Nanobody variants against the plasmid maintenance system killer protein

The target was the plasmid maintenance system killer protein from Pseudomonadota: MNIHKNARLTPLRREEMALADLFQTGKTGKIDAKMHKRILVRLDRLEVSEKPEDMNMPGFDFHSLKGFNPTRYTVHVNGPWRITFEFDGNDAAQVDFEQYH

The starting binder was a nanobody (VHH): EVQLVESGGGVVQPGGSLRLSCAASGFTFEYSALKWYRQAAGIERELIASIDMLGETNYVDSVKGRFTISRDNSENTMYLQMNSLRAEDTGLYYCTATDLLQLLLLGRRVQYWGQGTLVTVSS

Modelled complex:
Amino acid sequence: MNIHKNARLTPLRREEMALADLFQTGKTGKIDAKMHKRILVRLDRLEVSEKPEDMNMPGFDFHSLKGFNPTRYTVHVNGPWRITFEFDGNDAAQVDFEQYH
Amino acid sequence: EVQLVESGGGVVQPGGSLRLSCAASGFTFEYSALKWYRQAAGIERELIASIDMLGETNYVDSVKGRFTISRDNSENTMYLQMNSLRAEDTGLYYCTATDLLQLLLLGRRVQYWGQGTLVTVSS
């Protein structure tokens, strides 16, 4: 299935496949086990969120990203890795896992 | 093919107990957020209990202390233990699942629904 990637030139088409492998097999060479749990905790929270601010949790470093229309938001996972998203009404949309510098 | 199949509904007297089961297939159950909804006649479906992939549970006030949601990832099955049943608990009970892998891969929520199992509490 198709996943939208933002034009911020993330290097992550191959990382998207690694994430699918992780969730299907529980392992991947590109994503360590600590990061796996941190991704899932953040996705768990996003699943019940009705607005972007619901992602403003301790340790998530939630904030908006400049230069996007509609507004995009980010939460920190580990190192340079973030989950990014926008909202279409009460639904999370364009959810992605991205590496920022 | 995704399937969610509820069972365990039936007729019970007030104060009695029932255990509902939701057997799942066709998606990664252990990486899913799971919920029970119920629908009484003439009323919109209401969320009554949820359990996330880490095992954390939430309940609406009307069932707190009486209902317990649980999951068994080895059997791909979610349960709802219903104790101290009352007439107002009568309704059609649905299980649902949101696959968190699909949330990331598709970039939006995809929620699967079962067909429901009927619970009737009557004296």

In the starting model, the nanobody covered a largely helical surface, where the target's hydrophobic L19, F23, L40 and L43 lay beside its acidic D44 and E47. CDR1 and CDR2 met these helices, while CDR3 also reached the target backbone at Q94 and V95. Residues are numbered sequentially along each chain, without an antibody scheme. None of these nanobodies was made or assayed, so every structure and outcome here is a prediction.

1. The first step was G107→S in CDR3, where the glycine formed main-chain hydrogen bonds with the target's Q94 and V95. The variant ranked far worse than the start, which remained the incumbent. It could not be placed reliably on the target, so its contacts are unknown. Such a close approach between backbones probably leaves little room for a side chain.

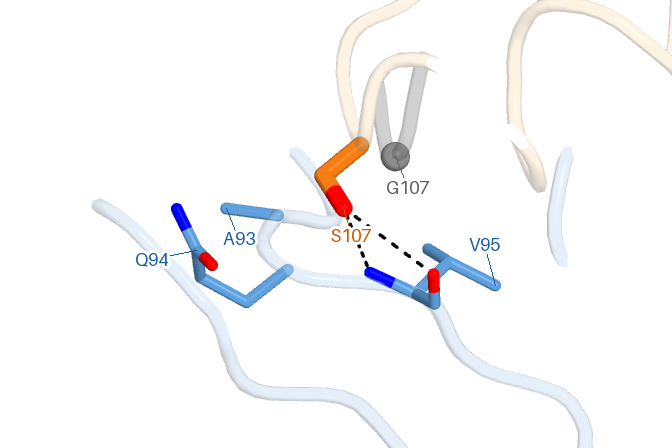
G107→S near target A93, Q94 and V95, with the old residue in gray, the new one in orange and target residues in blue. Throughout, dashed lines are the polar contacts of just the one model drawn; the description keeps to bonds found in a majority of the models.

2. L105→P replaced a CDR3 leucine that rested against the target's I3. It ranked worse and was dropped. No dependable model of the complex emerged, but proline restricts the backbone and lacks an amide hydrogen, so it may have distorted the loop as well as removing a hydrophobic contact.

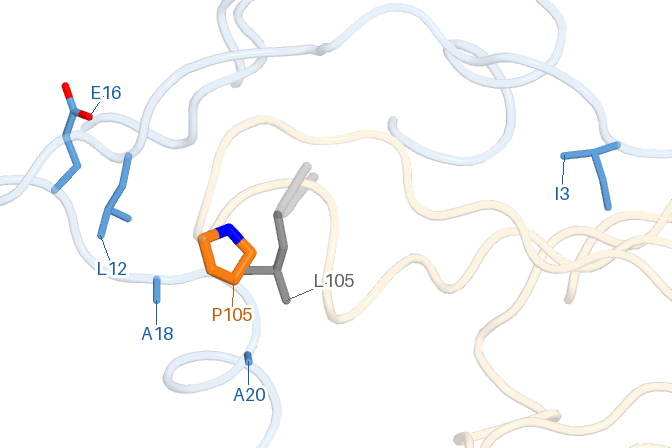
L105→P, shown with target I3, L12, E16, A18 and A20.

3. Next came R109→Q in CDR3. The arginine lay against target E47, formed a salt bridge with D91 and hydrogen-bonded to the backbone of L46, E47, S49 and N90. Glutamine ranked far worse and was not kept. Its binding mode was uncertain, though a shorter, neutral side chain would presumably struggle to sustain that network.

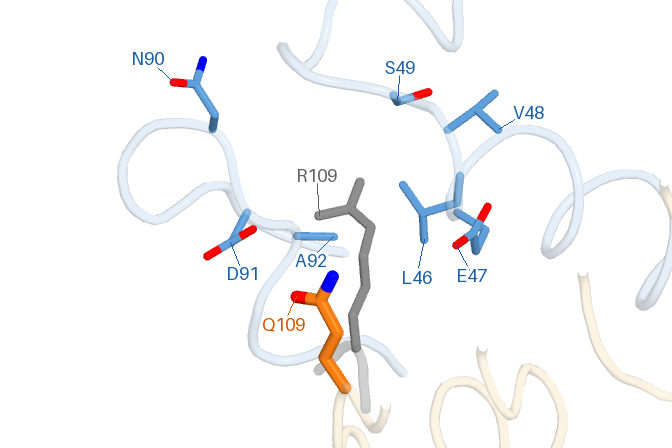
R109→Q, with the variant laid onto the earlier pose beside target L46, E47, S49, N90 and D91.

4. L103→F changed a CDR3 leucine that only grazed the target's L43, E47 and V95. This variant ranked far better and became the incumbent. The ring settled against target L46, E47, A92 and V95, probably filling a space that leucine had left partly empty. The binder's R109 also gained a salt bridge with target E47 while giving up its hydrogen bonds to the L46 and S49 backbone.

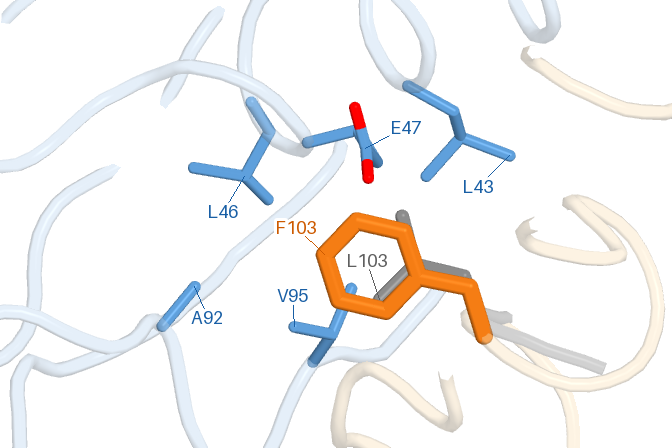
L103→F among target L43, L46, E47, A92 and V95.

5. In CDR1, E30→D shortened a glutamate that had no persistent contact with the target. The ranking was essentially unchanged, and the incumbent stayed. Aspartate found no lasting partner either, which would explain why a swap that preserved the charge mattered so little.

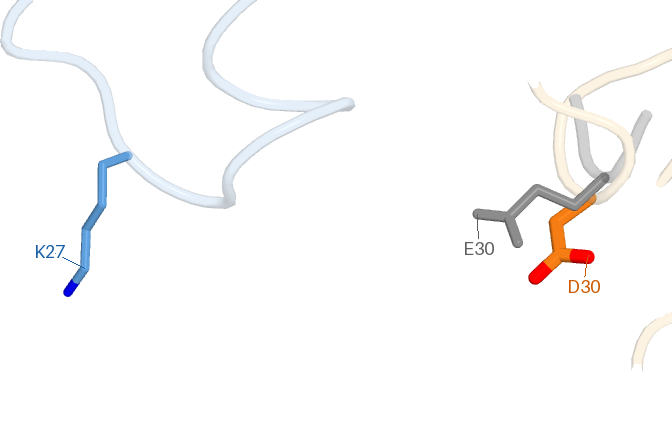
E30→D, shown with target K27.

6. Y31→W altered the neighboring tyrosine, which lay against target F23 and L40 and hydrogen-bonded to the F23 backbone. The result ranked far worse, so tyrosine was retained. With no trustworthy placement of the variant, the reason is an inference: the bulkier indole may not have fitted against these helices.

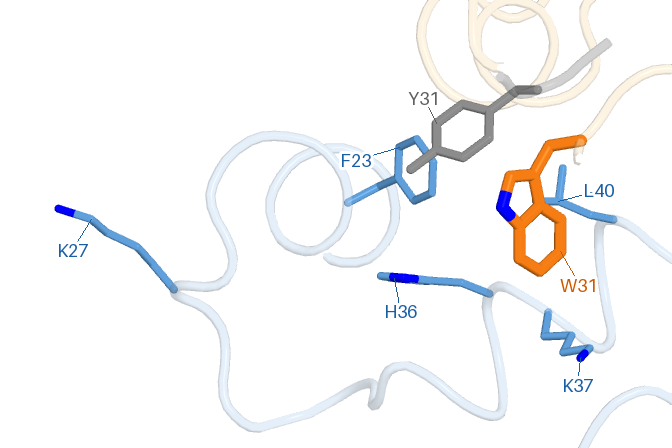
Y31→W with target F23, K27, H36, K37 and L40.

7. R109→Y returned to the CDR3 arginine, which now leaned on target E47 and formed a salt bridge with it. Tyrosine ranked far worse and was set aside. The nanobody adopted a different pose, with its Y109 hydrogen-bonding to target D44 and touching D44, E47 and V48. Together with the glutamine result, this suggests that arginine's positive charge and reach suited this acidic patch.

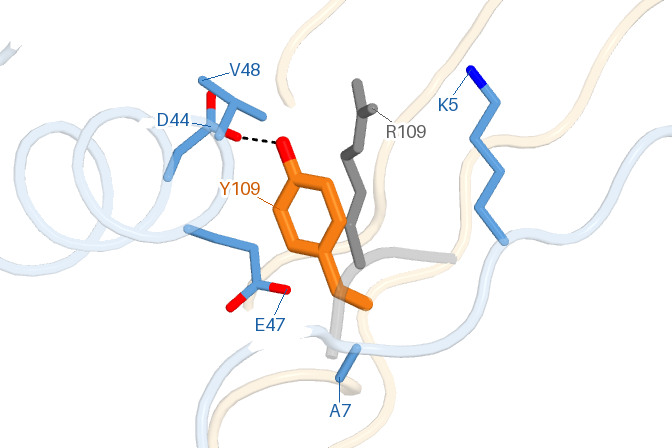
R109→Y, with the old binder laid onto the new pose near target D44, E47 and V48.

8. In CDR2, M53→S replaced a methionine in contact with the target's L40. Serine ranked far better and was carried forward alongside F103. It hydrogen-bonded to target D44 through both its hydroxyl and its backbone, and the binder's L54 gained a contact with target V41. The small polar residue probably let the loop sit closer and satisfy the D44 carboxylate, which also had the binder's like-charged D52 nearby.

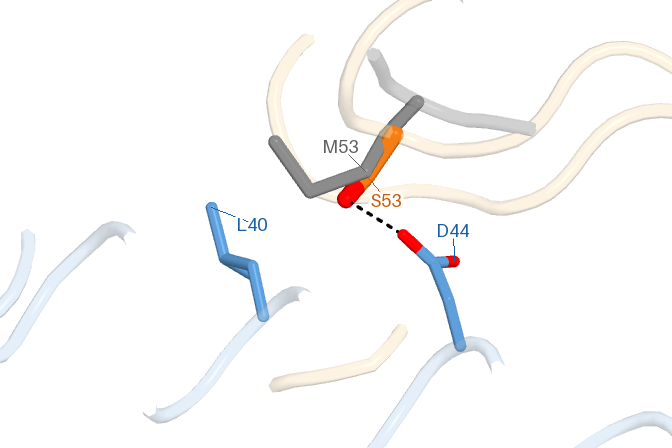
M53→S beside target L40 and D44.

9. Y31→N removed the CDR1 ring that rested on target F23 and L40. It ranked about level with the incumbent and was not adopted. Asparagine kept those contacts and hydrogen-bonded to the F23 backbone, while the binder's L54 lost touch with target L40. An aromatic ring was apparently dispensable here.

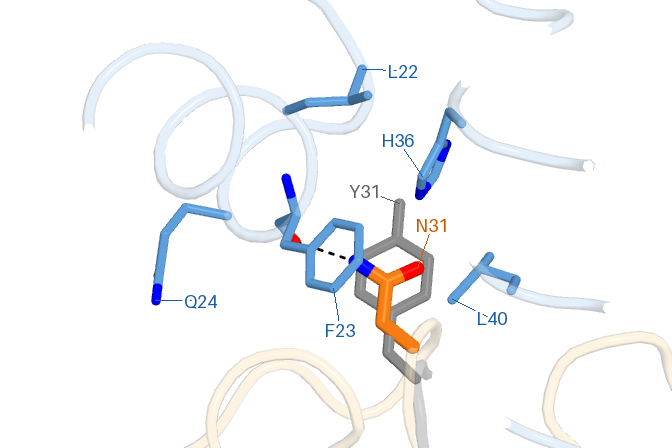
Y31→N with target L22, F23, Q24, H36 and L40.

10. The mutation L101→I moved the branch point of a CDR3 side chain that touched target F23. The ranking hardly shifted, and leucine stayed. Isoleucine made the same contact, suggesting that the exact shape of this side chain was unimportant.

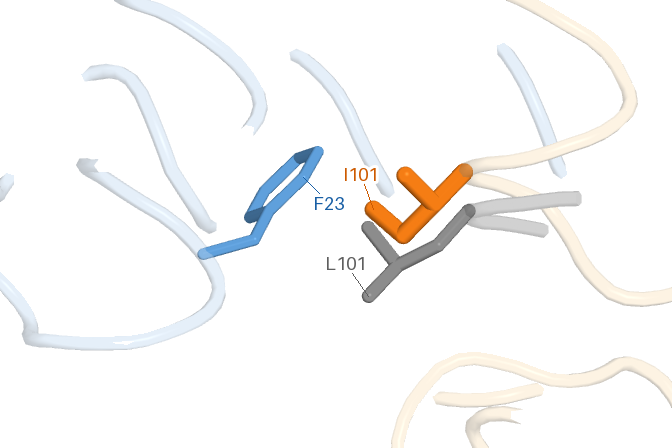
L101→I next to target F23.

11. With Y31→T, a small, branched residue took the place of the tyrosine against target F23 and L40. The variant ranked about the same, leaving the incumbent in place. Threonine touched L40 but no longer reached F23, so the F23 contact from this position seems to have contributed little.

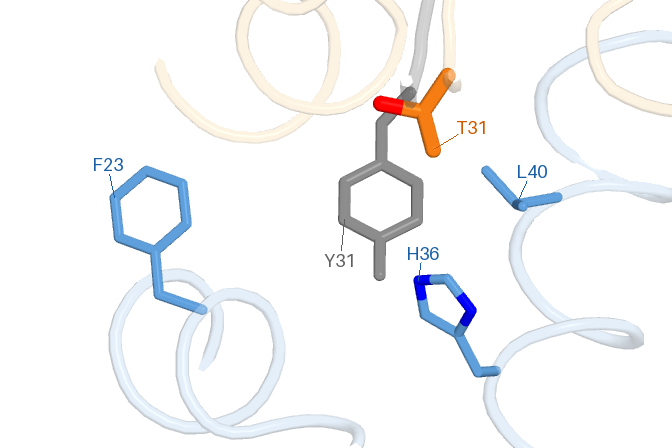
Y31→T with target F23, H36 and L40.

12. T98→Q lengthened a CDR3 residue that touched and hydrogen-bonded to target E47. It ranked neither better nor worse to any real degree, and threonine was kept. Glutamine still touched E47 but lost the hydrogen bond. The binder's R109 gained hydrogen bonds to the target backbone at L46, E47 and S49, while packing was lost between binder A33 and R109 and target E47, and between binder L100 and target D44. These gains and losses may have cancelled.

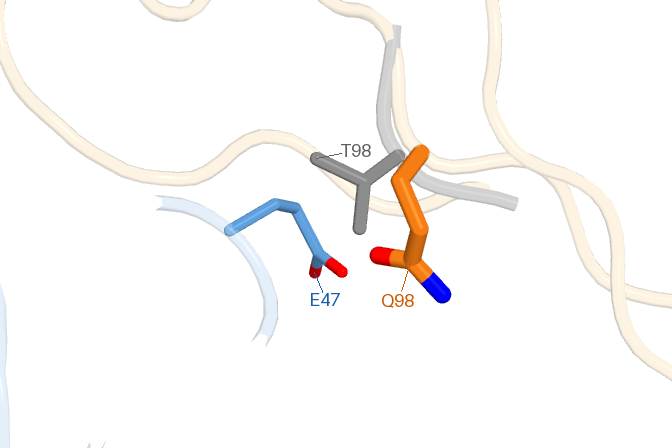
T98→Q beside target E47.

13. G107→L put a large hydrophobic side chain on the CDR3 residue whose backbone paired with target Q94 and V95. This ranked far worse and was discarded. The bond to Q94 survived but the bond to V95 did not, and the binder's L100 and L104 lost contact with target L40 and F97, respectively. Since serine had also fared badly, the pairing probably depended on glycine's small size or backbone freedom.

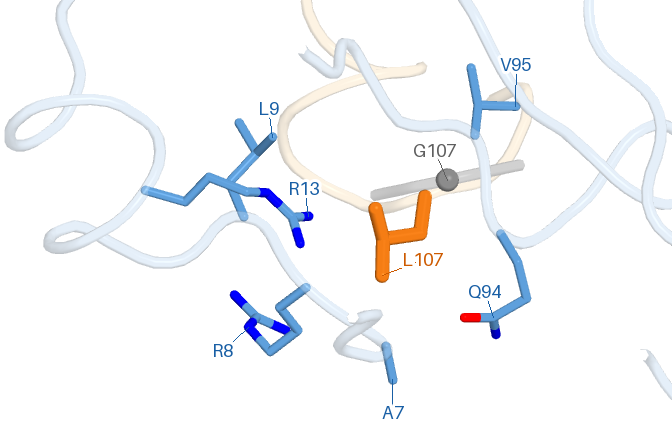
G107→L with target A7, R8, L9, R13, Q94 and V95.

14. Y31→H placed a smaller ring where the CDR1 tyrosine met target F23 and L40. The ranking showed no appreciable change, so the incumbent stood. Histidine preserved those contacts and also touched and hydrogen-bonded to target H36, without evident benefit. The position seemed to accept varied side chains no larger than tyrosine, although tryptophan had been tried on an earlier incumbent.

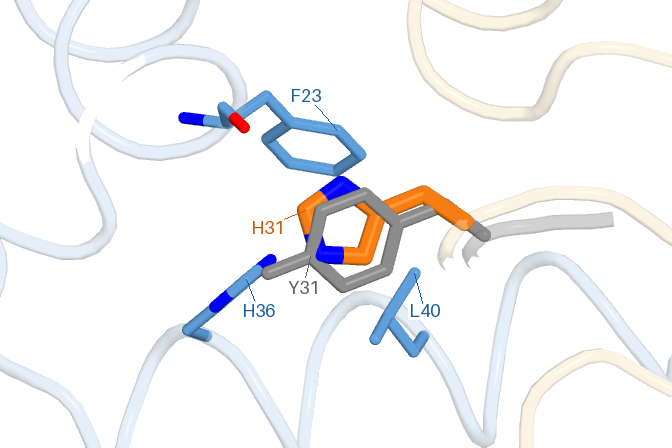
Y31→H near target F23, H36 and L40.

15. L101→G removed the CDR3 side chain that lay against target F23. It ranked on a par with the incumbent and was not carried forward. Glycine scarcely reached F23, but the binder's L105 picked up a contact with target A20. Either that compensated or, in keeping with the isoleucine result, little depended on this side chain.

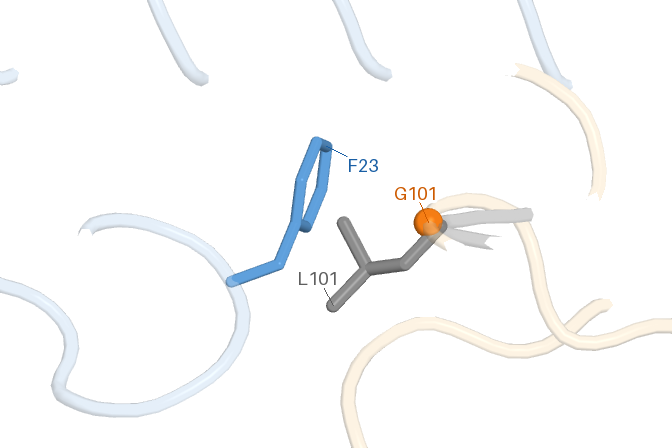
L101→G, shown with target F23.

16. D99→S neutralized a CDR3 aspartate that had no consistent partner on the target. The variant ranked better and became the incumbent. Serine hydrogen-bonded to target E16, and T28 in the binder's CDR1 gained hydrogen bonds to target R13 and E16, though binder L54 lost its contact with target L40. Removing a negative charge plausibly let both loops approach the helix carrying E16.

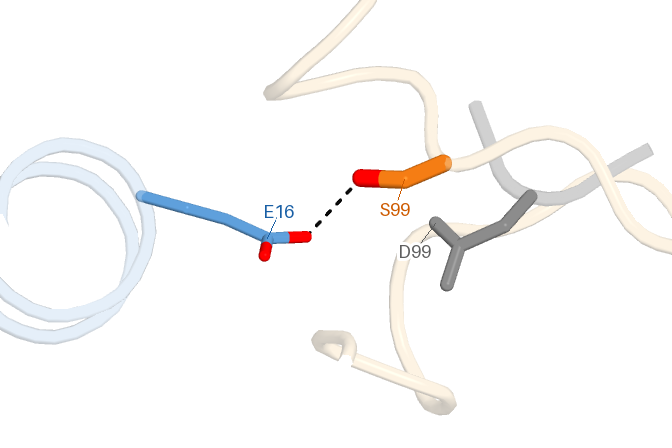
D99→S beside target E16.

The best design overall carried M53→S + D99→S + L103→F and ranked far better than the start, with a confidently predicted interface. Its sequence was: EVQLVESGGGVVQPGGSLRLSCAASGFTFEYSALKWYRQAAGIERELIASIDSLGETNYVDSVKGRFTISRDNSENTMYLQMNSLRAEDTGLYYCTATSLLQFLLLGRRVQYWGQGTLVTVSS

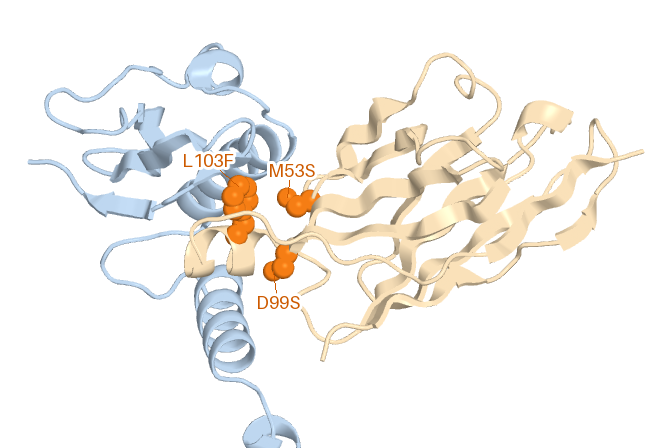
The final complex, with the target in pale blue, the binder in pale orange and the side chains introduced by M53→S + D99→S + L103→F as orange spheres.

Against this target, the predictions favor a hydrophobic CDR3 bordered by polar groups that complement the acidic residues. Phenylalanine was preferred to leucine at binder position 103, against target L46, A92 and V95. In the final model, the binder's L100 and L104 covered the surface around target L43, and its L105 lay along the helix bearing L12 and L19. Small hydrogen-bond donors suited the carboxylates, with binder S53 facing target D44 and S99 facing E16. Target E47 was met by the binder's K35 and R109, and neither replacement for that arginine was tolerated. Glycine was favored at 107, where the backbone paired with target Q94 and V95.

The predictions argue against a side chain at binder position 107, a neutral residue at 109, proline at 105, tryptophan at 31 and an acidic residue at 99. Binder positions 30, 98 and 101 tolerated the substitutions tried, as did 31 with smaller residues. Those comparisons preceded D99→S, however, and E30 and L101 were more engaged with the target in the final model, so that latitude may not fully carry over.